# Mutating a minibinder against PAI 1

The target was protease synthase and sporulation negative regulatory protein PAI 1, from Bacillota.

Target sequence: MNIDVLPIGADDVKTLRDLSMRTFSETFRDEYTDEEFDTYFNTSLAEATLQAELTDSESQHFFAVVDGQPVGFLKVNVGRAQTEQELPHGFEVQRIYVLADYQGLGLGKLLFEKALQLATQTDCDYVWLGVWEHNYKAQKFYAKFGFEKFGEHTFVVGDSNDTDWLLRRSVASIREELNK

Starting minibinder: MSEAFQEAANRYLDEFIEENKASPEEAEALRRFARMFMYEIRHSPPEREAQDMAIFKQSLEMLLELLRQ

The predicted pose of the binder on its target:
């Protein structure tokens, strides 16, 4: 089994869109109807929307590739492309997704480690991310990577109220670990 | 995503449902879609909020059209 992590370029938008639709469908399969998925895929995941993201110089995108097949992806952001602006010199890990049939192979960890490596090649001071307050498994994973909570973001839709934890780790500490 | 954006989006959704005379089933689908949409953009930066609102409005129109085919 041959595993690679390869950059996504502007010519990869159709492949990225297909993979995004598949991972989204797998994640939310029992929560939404076909019409709701179709609407989301043709508005929020339209090719033009993804193309704009791929051409933003402050974002980088990567595939996880198994035996020549893209099966997961990573999106990272700096500067104004970051989804929160509390860390103006931050390096955000925004998206990590792996197709269900390829989960359990350590690909999520591989993509996350790629993000940490990329951050050490920048002048950013922190790597940061958001994680749902009740996603205890992911919180435990990030704590093992030395991430600590530094904030929260609560959002409201209708009568729903959800809170994400904002976690960070210094780039200096990541460099120190990688150089050992 | 700002509190002002969330309030405006929720207000627009309620008005959209009323103005289009959405059935109970149609309204449920529109509200379910709105939760999914808001979750996916929950960390969107303020400079993208105008674009996100436009996509939200377009999405509600597209979903209702699909439900009525």
């Amino acid at each position: 089994m041959n595993i690679d992590v390869l950059p996504i370029g502007a010519d990869d938008v159709k492949t990225l869109r297909d993979l995004s639709m598949r991972t989204f469908s797998e994640t939310f399969r029992d929560e939404y109807t076909d019409e709701e998925f179709d609407t989301y895929f043709n508005t929020s995941l339209a090719e033009a929307t993804l193309q704009a993201e791929l051409t933003d110089s402050e974002s980088q995108h990567f595939f996880a590739v198994v035996d020549g097949q893209p099966v997961g992806f990573l999106k990272v952001n700096v500067g104004r492309a970051q989804t929160e602006q509390e860390l103006p010199h931050g390096f955000e890990v925004q998206r990590i997704y792996v197709l269900a049939d390829y989960q359990g192979l350590g690909l999520g960890k591989l993509l996350f480690e790629k993000a940490l490596q990329l951050a050490t090649q920048t002048d950013c001071d922190y790597v940061w991310l958001g994680v749902w307050e009740h996603n205890y498994k992911a919180q435990k994973f990030y704590a093992k990577f030395g991430f600590e909570k530094f904030g929260e973001h609560t959002f409201v839709v209708g009568d729903s109220n959800d809170t994400d934890w904002l976690l960070r780790r210094s780039v200096a500490s990541i460099r120190e670990e990688l150089n050992k | 995503m700002s509190e002002a954006f969330q309030e405006a989006a929720n207000r627009y959704l309620d008005e959209f449902i009323e103005e289009n005379k959405a059935s109970p089933e149609e309204a449920e689908a529109l509200r379910r879609f709105a939760r999914m949409f808001m979750y996916e953009i929950r960390h969107s930066p303020p400079e993208r909020e105008a674009q996100d609102m436009a996509i939200f409005k377009q999405s509600l129109e597209m979903l209702l059209e699909l439900l009525r085919q």

Every structure and every effect on binding below was computed, and none was measured.

## 1. Isoleucine 55 to histidine

Predicted affinity fell sharply when the binder's isoleucine 55 was changed to histidine, so the starting design remained the template, meaning the best design so far. Ile55, in helix 3, had rested against target Thr43, whereas the mutant could not be placed on the target with confidence. A polar ring was probably a poor substitute for a branched hydrocarbon here.

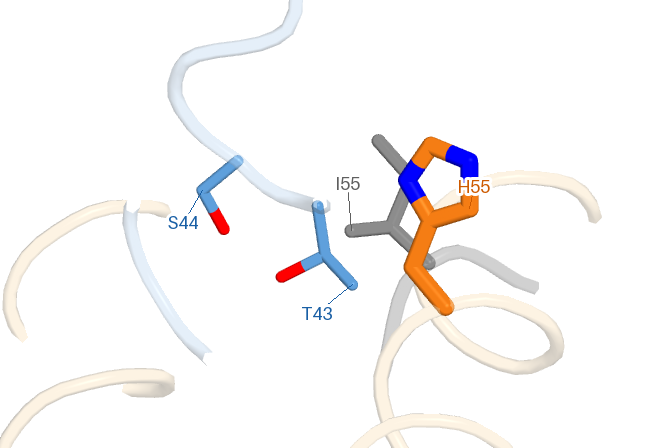
Isoleucine 55 to histidine, with the old side chain in gray, the new one in orange, and target Thr43 and Ser44 in blue. The close-ups each come from a single predicted structure, whose polar contacts are dashed; the description keeps to bonds found in a majority of the models.

## 2. Glutamate 47 to serine

For glutamate 47 to serine, the prediction was improved binding, and this mutant became the template. The binder's loop gave up a salt bridge to target Arg80, which Ser47 only grazed. Elsewhere, binder Glu40 gained packing against target Phe28, and binder Asn10 lost its hydrogen bond to the backbone of target Gly158. These contacts do not clearly explain the gain, but the salt bridge was evidently dispensable.

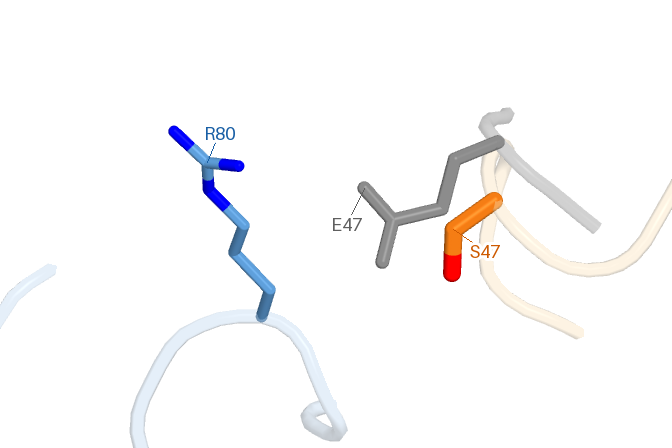
Glutamate 47 to serine, beside target Arg80.

## 3. Leucine 63 to serine

For modelled binding, leucine 63 to serine was highly detrimental. In the template, this helix 3 leucine lay against Glu35, Glu36 and Thr39 of a target helix; with serine, no reliable pose emerged. Even charged residues offer methylene groups for packing, and serine was probably too short and polar to use them.

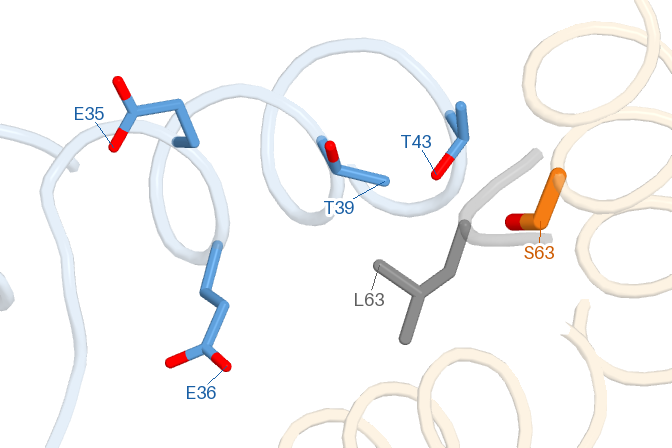
Leucine 63 to serine, with target Glu35, Glu36, Thr39 and Thr43.

## 4. Phenylalanine 33 to leucine

Against the template, phenylalanine 33 to leucine was predicted to give a poorer binder. The ring in helix 2 had spanned target Glu36, Thr39 and Tyr40, while leucine reached only Thr39. Binder Glu40 also lost its packing on target Phe24 and Phe28, and binder Ser59 its hydrogen bond to target Thr43. New contacts elsewhere apparently could not make up for the smaller side chain.

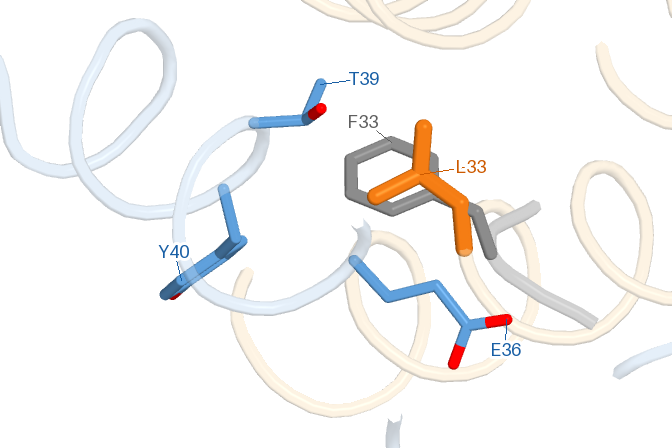
Phenylalanine 33 to leucine, facing target Glu36, Thr39 and Tyr40.

## 5. Isoleucine 41 to aspartate

Computed affinity increased with isoleucine 41 to aspartate, which joined Ser47 in the template. Ile41, in helix 2, had made no lasting contact with the target. Asp41 formed a hydrogen bond to target Tyr40 and a salt bridge to target Arg95, so the likely benefit was a carboxylate placed between a hydrogen-bond donor and a positive charge.

Some packing was lost elsewhere, but binder Met1 gained a backbone hydrogen bond with target Thr83, and binder Asn10 recovered its bond to target Gly158.

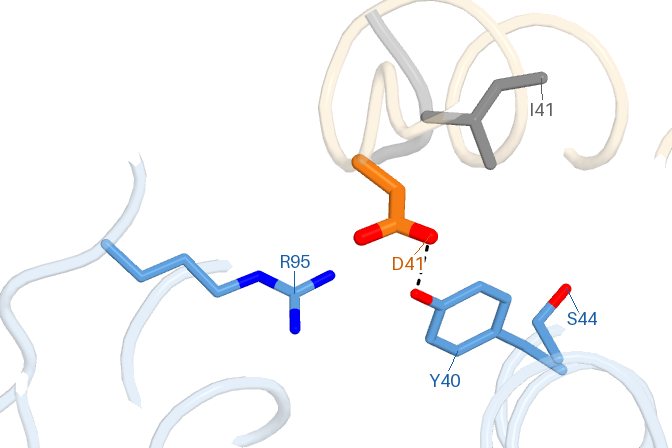
Isoleucine 41 to aspartate near target Tyr40, Ser44 and Arg95, with the old binder laid onto the new pose.

## 6. Leucine 63 to tyrosine

The prediction for leucine 63 to tyrosine was much weaker binding than the template's. Leucine had fitted against target Glu35, Glu36 and Thr39, but the mutant had no trustworthy placement. Since a small side chain and a large one had both fared badly, the site seemed to favor leucine's particular shape and nonpolar character.

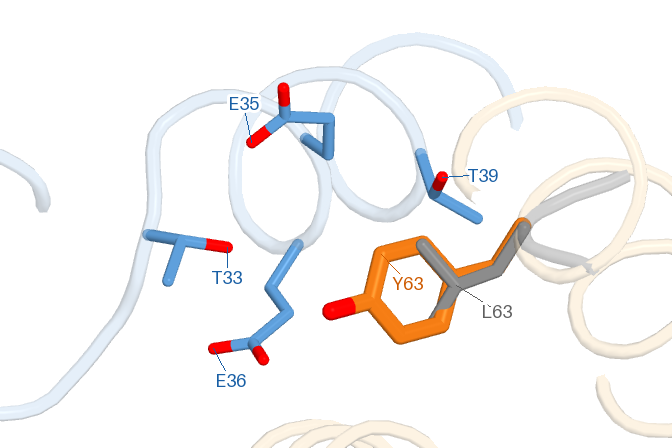
Leucine 63 to tyrosine near target Thr33, Glu35, Glu36 and Thr39, with the mutant laid onto the template's pose.

## 7. Arginine 42 to glutamate

Arginine 42 to glutamate was very harmful to predicted binding. From helix 2, Arg42 had leaned on target Phe155 and formed a salt bridge with target Asp164. The mutant was modelled in a different pose, where Glu42 merely brushed target Gln103. Repulsion from Asp164 plausibly disfavored the original arrangement.

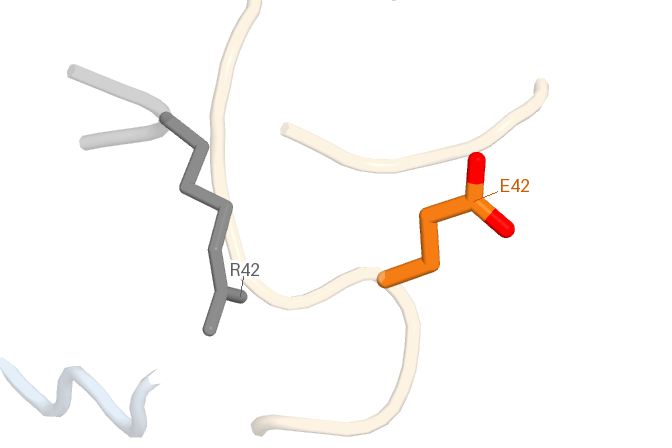
Arginine 42 to glutamate, with the old binder laid onto the new pose.

## 8. Methionine 36 to valine

Changing methionine 36 to valine was predicted to leave a far poorer binder than the template. Met36 had extended from helix 2 into a largely aromatic patch of target Phe24, Tyr32, Glu36, Phe37 and Tyr40. Valine kept Phe24 and Tyr32 and picked up Phe28, but lost the rest, and binder Arg35 and Glu40 lost their hydrogen bonds to target Tyr32. The patch probably needs a reach and flexibility that short, branched valine lacks.

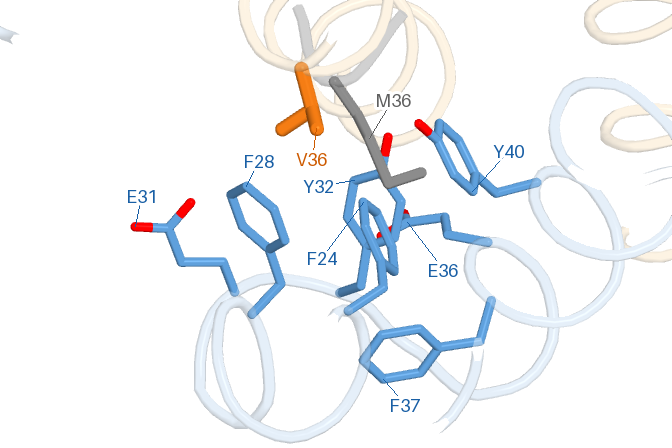
Methionine 36 to valine, among target residues including Phe24, Phe28, Tyr32, Phe37 and Tyr40.

## 9. Serine 59 to histidine

Expected affinity dropped steeply after serine 59 was changed to histidine. Like serine, His59 in helix 3 touched and hydrogen-bonded to target Thr43, and it added packing on target Thr39 and Tyr40. However, binder Phe33 lost contact with target Thr39, and binder Met36 with target Glu36. The ring may have won its contacts by crowding more useful neighbors.

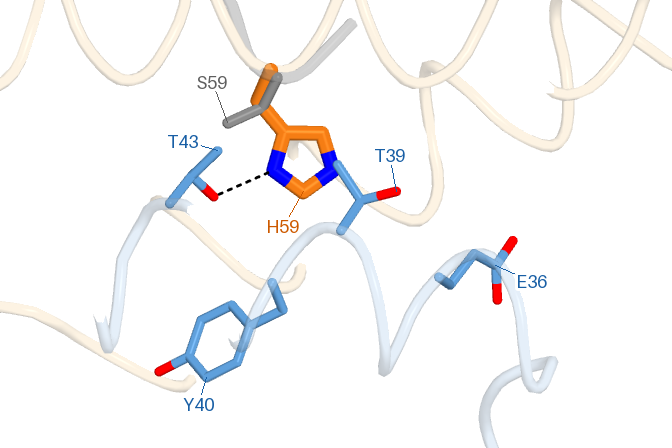
Serine 59 to histidine, with target Glu36, Thr39, Tyr40 and Thr43.

## 10. Methionine 38 to histidine and leucine 63 to phenylalanine

Methionine 38 to histidine together with leucine 63 to phenylalanine drew a prediction of greatly weakened binding. Met38, in helix 2, had touched only target Val157; histidine added packing on target Phe155 and Asp162 and hydrogen bonds to Ser160 and Asp162. Binder Phe63 kept target Glu36 but lost Glu35 and Thr39. The earlier mutants make position 63 the natural suspect, although neither mutation was tested alone.

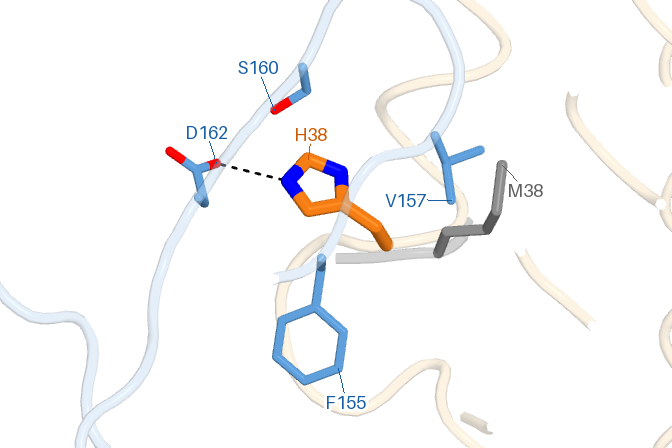
Methionine 38 to histidine, with target Phe155, Val157, Ser160 and Asp162.

## 11. Glutamine 6 to threonine

For computed binding, glutamine 6 to threonine was roughly neutral, and the template was kept. Gln6, in helix 1, had packed against target Phe155 and hydrogen-bonded to target His153 and the backbone of Val156. The shorter threonine made only glancing contact with Val156, which suggests that those interactions contributed little overall.

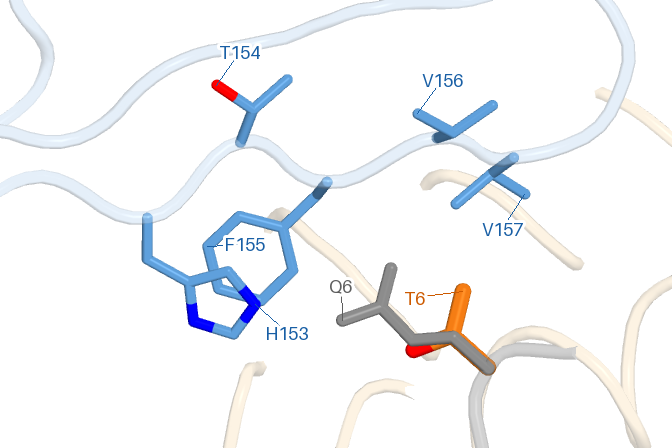
Glutamine 6 to threonine, alongside the target strand from His153 to Val157.

## 12. Serine 47 to aspartate and leucine 67 to aspartate

Serine 47 to aspartate plus leucine 67 to aspartate was predicted to leave binding about unchanged, and neither was carried forward. In the current template, Ser47 lay against target Arg80 and hydrogen-bonded to its backbone, whereas Asp47 hardly reached it. In helix 3, Asp67 replaced packing on target Glu35 with a nearby like charge. Both changes look unfavorable, so the contacts do not explain the tolerance.

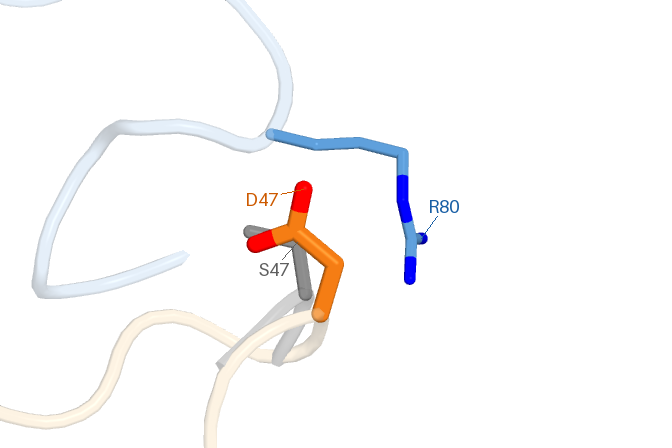
Serine 47 to aspartate, next to target Arg80.

## 13. Glutamate 40 to phenylalanine and leucine 67 to serine

Modelled affinity decreased when glutamate 40 to phenylalanine was combined with leucine 67 to serine. Binder Glu40 had sat against target Phe24, Phe28 and Tyr32 and hydrogen-bonded to Tyr32, but Phe40 retained only Phe28. Ser67 lost the contact with target Glu35. An aromatic patch may not welcome another ring, though the cost cannot be divided between these mutations.

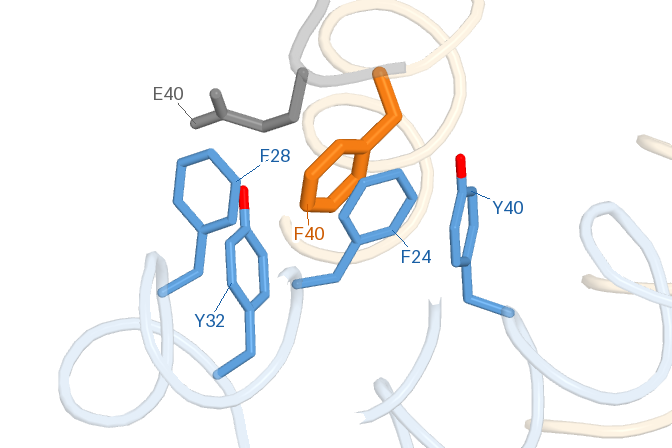
Glutamate 40 to phenylalanine, with target Phe24, Phe28, Tyr32 and Tyr40.

## 14. Phenylalanine 33 to tyrosine and serine 59 to alanine

For phenylalanine 33 to tyrosine with serine 59 to alanine, the computed call was improved binding, and both entered the template. Tyr33 kept the ring's packing on target Thr39 and Tyr40, added Glu36, and hydrogen-bonded to target Thr43. Ala59 still touched Thr43 but gave up serine's hydrogen bond to it.

In effect, the bond to Thr43 passed from binder helix 3 to helix 2, while binder Met62 gained contact with target Thr39. The mutations may complement each other, and neither can be credited separately.

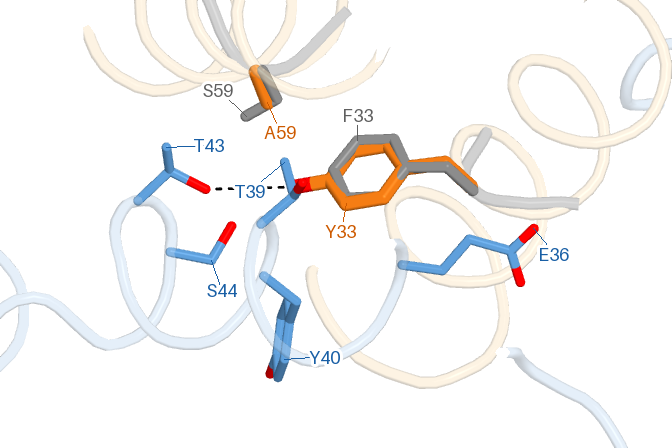
Phenylalanine 33 to tyrosine and serine 59 to alanine, with target Glu36, Thr39, Tyr40, Thr43 and Ser44.

## 15. Arginine 42 to isoleucine

Arginine 42 to isoleucine was detrimental to expected binding. In this template, Arg42 only skimmed target Thr83, Gln94 and Arg95. Isoleucine packed against Thr83 and made a hydrogen bond from its backbone to Gln94, but binder Ser47 lost packing and a hydrogen bond with target Arg80. That disturbance may have mattered, as may the loss of positive charge, which the glutamate mutant shared.

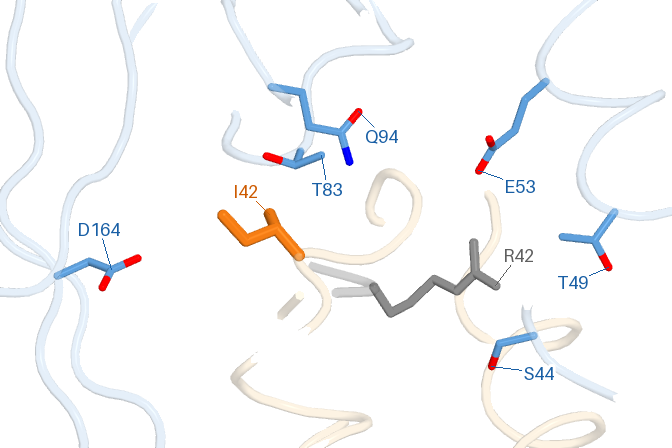
Arginine 42 to isoleucine, with target residues including Thr83, Gln94 and Asp164.

## 16. Asparagine 10 to tyrosine

Compared with the template, asparagine 10 to tyrosine was predicted to make a poorer binder. From helix 1, Asn10 had hydrogen-bonded to the backbone of target Val156 and Gly158, while tyrosine found no stable partner. Binder Arg35 also lost its salt bridge to target Asp162. A compact amide probably suits this stretch of backbone better than a bulky ring.

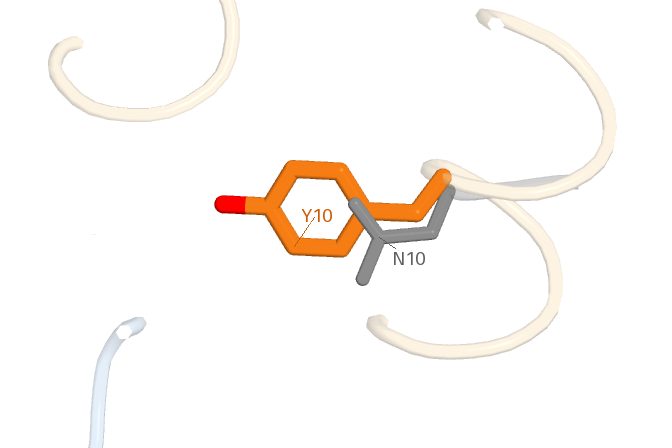
Asparagine 10 to tyrosine, with the old binder laid onto the new pose.

## 17. Arginine 48 to glutamine

Predicted affinity fell far below the template's with arginine 48 to glutamine. This loop arginine had only fleeting contact with target Thr49, Ala52 and Glu53, and glutamine had no persistent contact. Longer-range attraction to Glu53 might have been lost, but the contacts do not account for so large an effect.

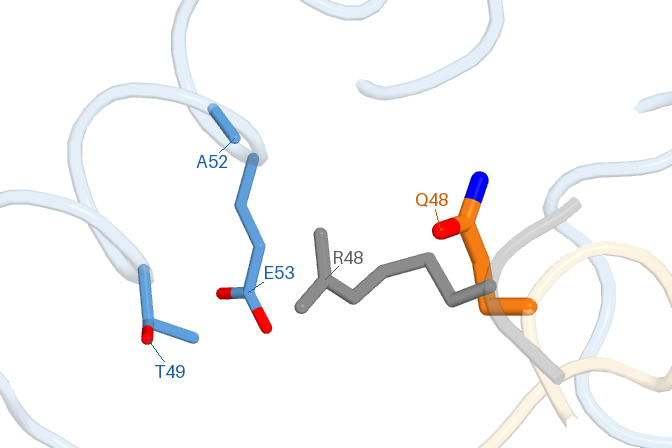
Arginine 48 to glutamine, near target Thr49, Ala52 and Glu53.

## The resulting design and what the predictions favor

The best design was mutant 14, predicted to bind far better than the start and with a confidently modelled interface. It carried phenylalanine 33 to tyrosine, isoleucine 41 to aspartate, glutamate 47 to serine and serine 59 to alanine.

Final sequence: MSEAFQEAANRYLDEFIEENKASPEEAEALRRYARMFMYEDRHSPPSREAQDMAIFKQALEMLLELLRQ

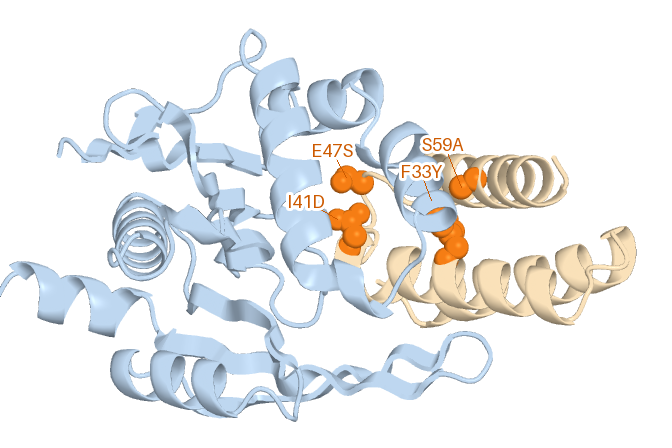
The whole final complex, with the target in pale blue, the binder in pale orange, and side chains that differ from the start as orange spheres.

Against the target's helices, the predictions favor closely fitted packing: a long, flexible Met36 in the aromatic patch, aliphatic Ile55 and Leu63, and Tyr33 paired with a small Ala59 around target Thr43. The favored polar residues on the binder are Asp41 for target Tyr40 and Arg95, Asn10 for the backbone at target Val156 and Gly158, and Ser47 beside target Arg80. They also support keeping Arg42 and Arg48 despite their sparse contacts and, less certainly, Glu40. Binder positions 6 and 67 appeared more forgiving.

The changes to avoid are shrinking the side chain at binder position 33 or 36, adding a bulky ring at 10 or 59, putting histidine at 55, replacing Leu63, and removing the positive charge at 42 or 48.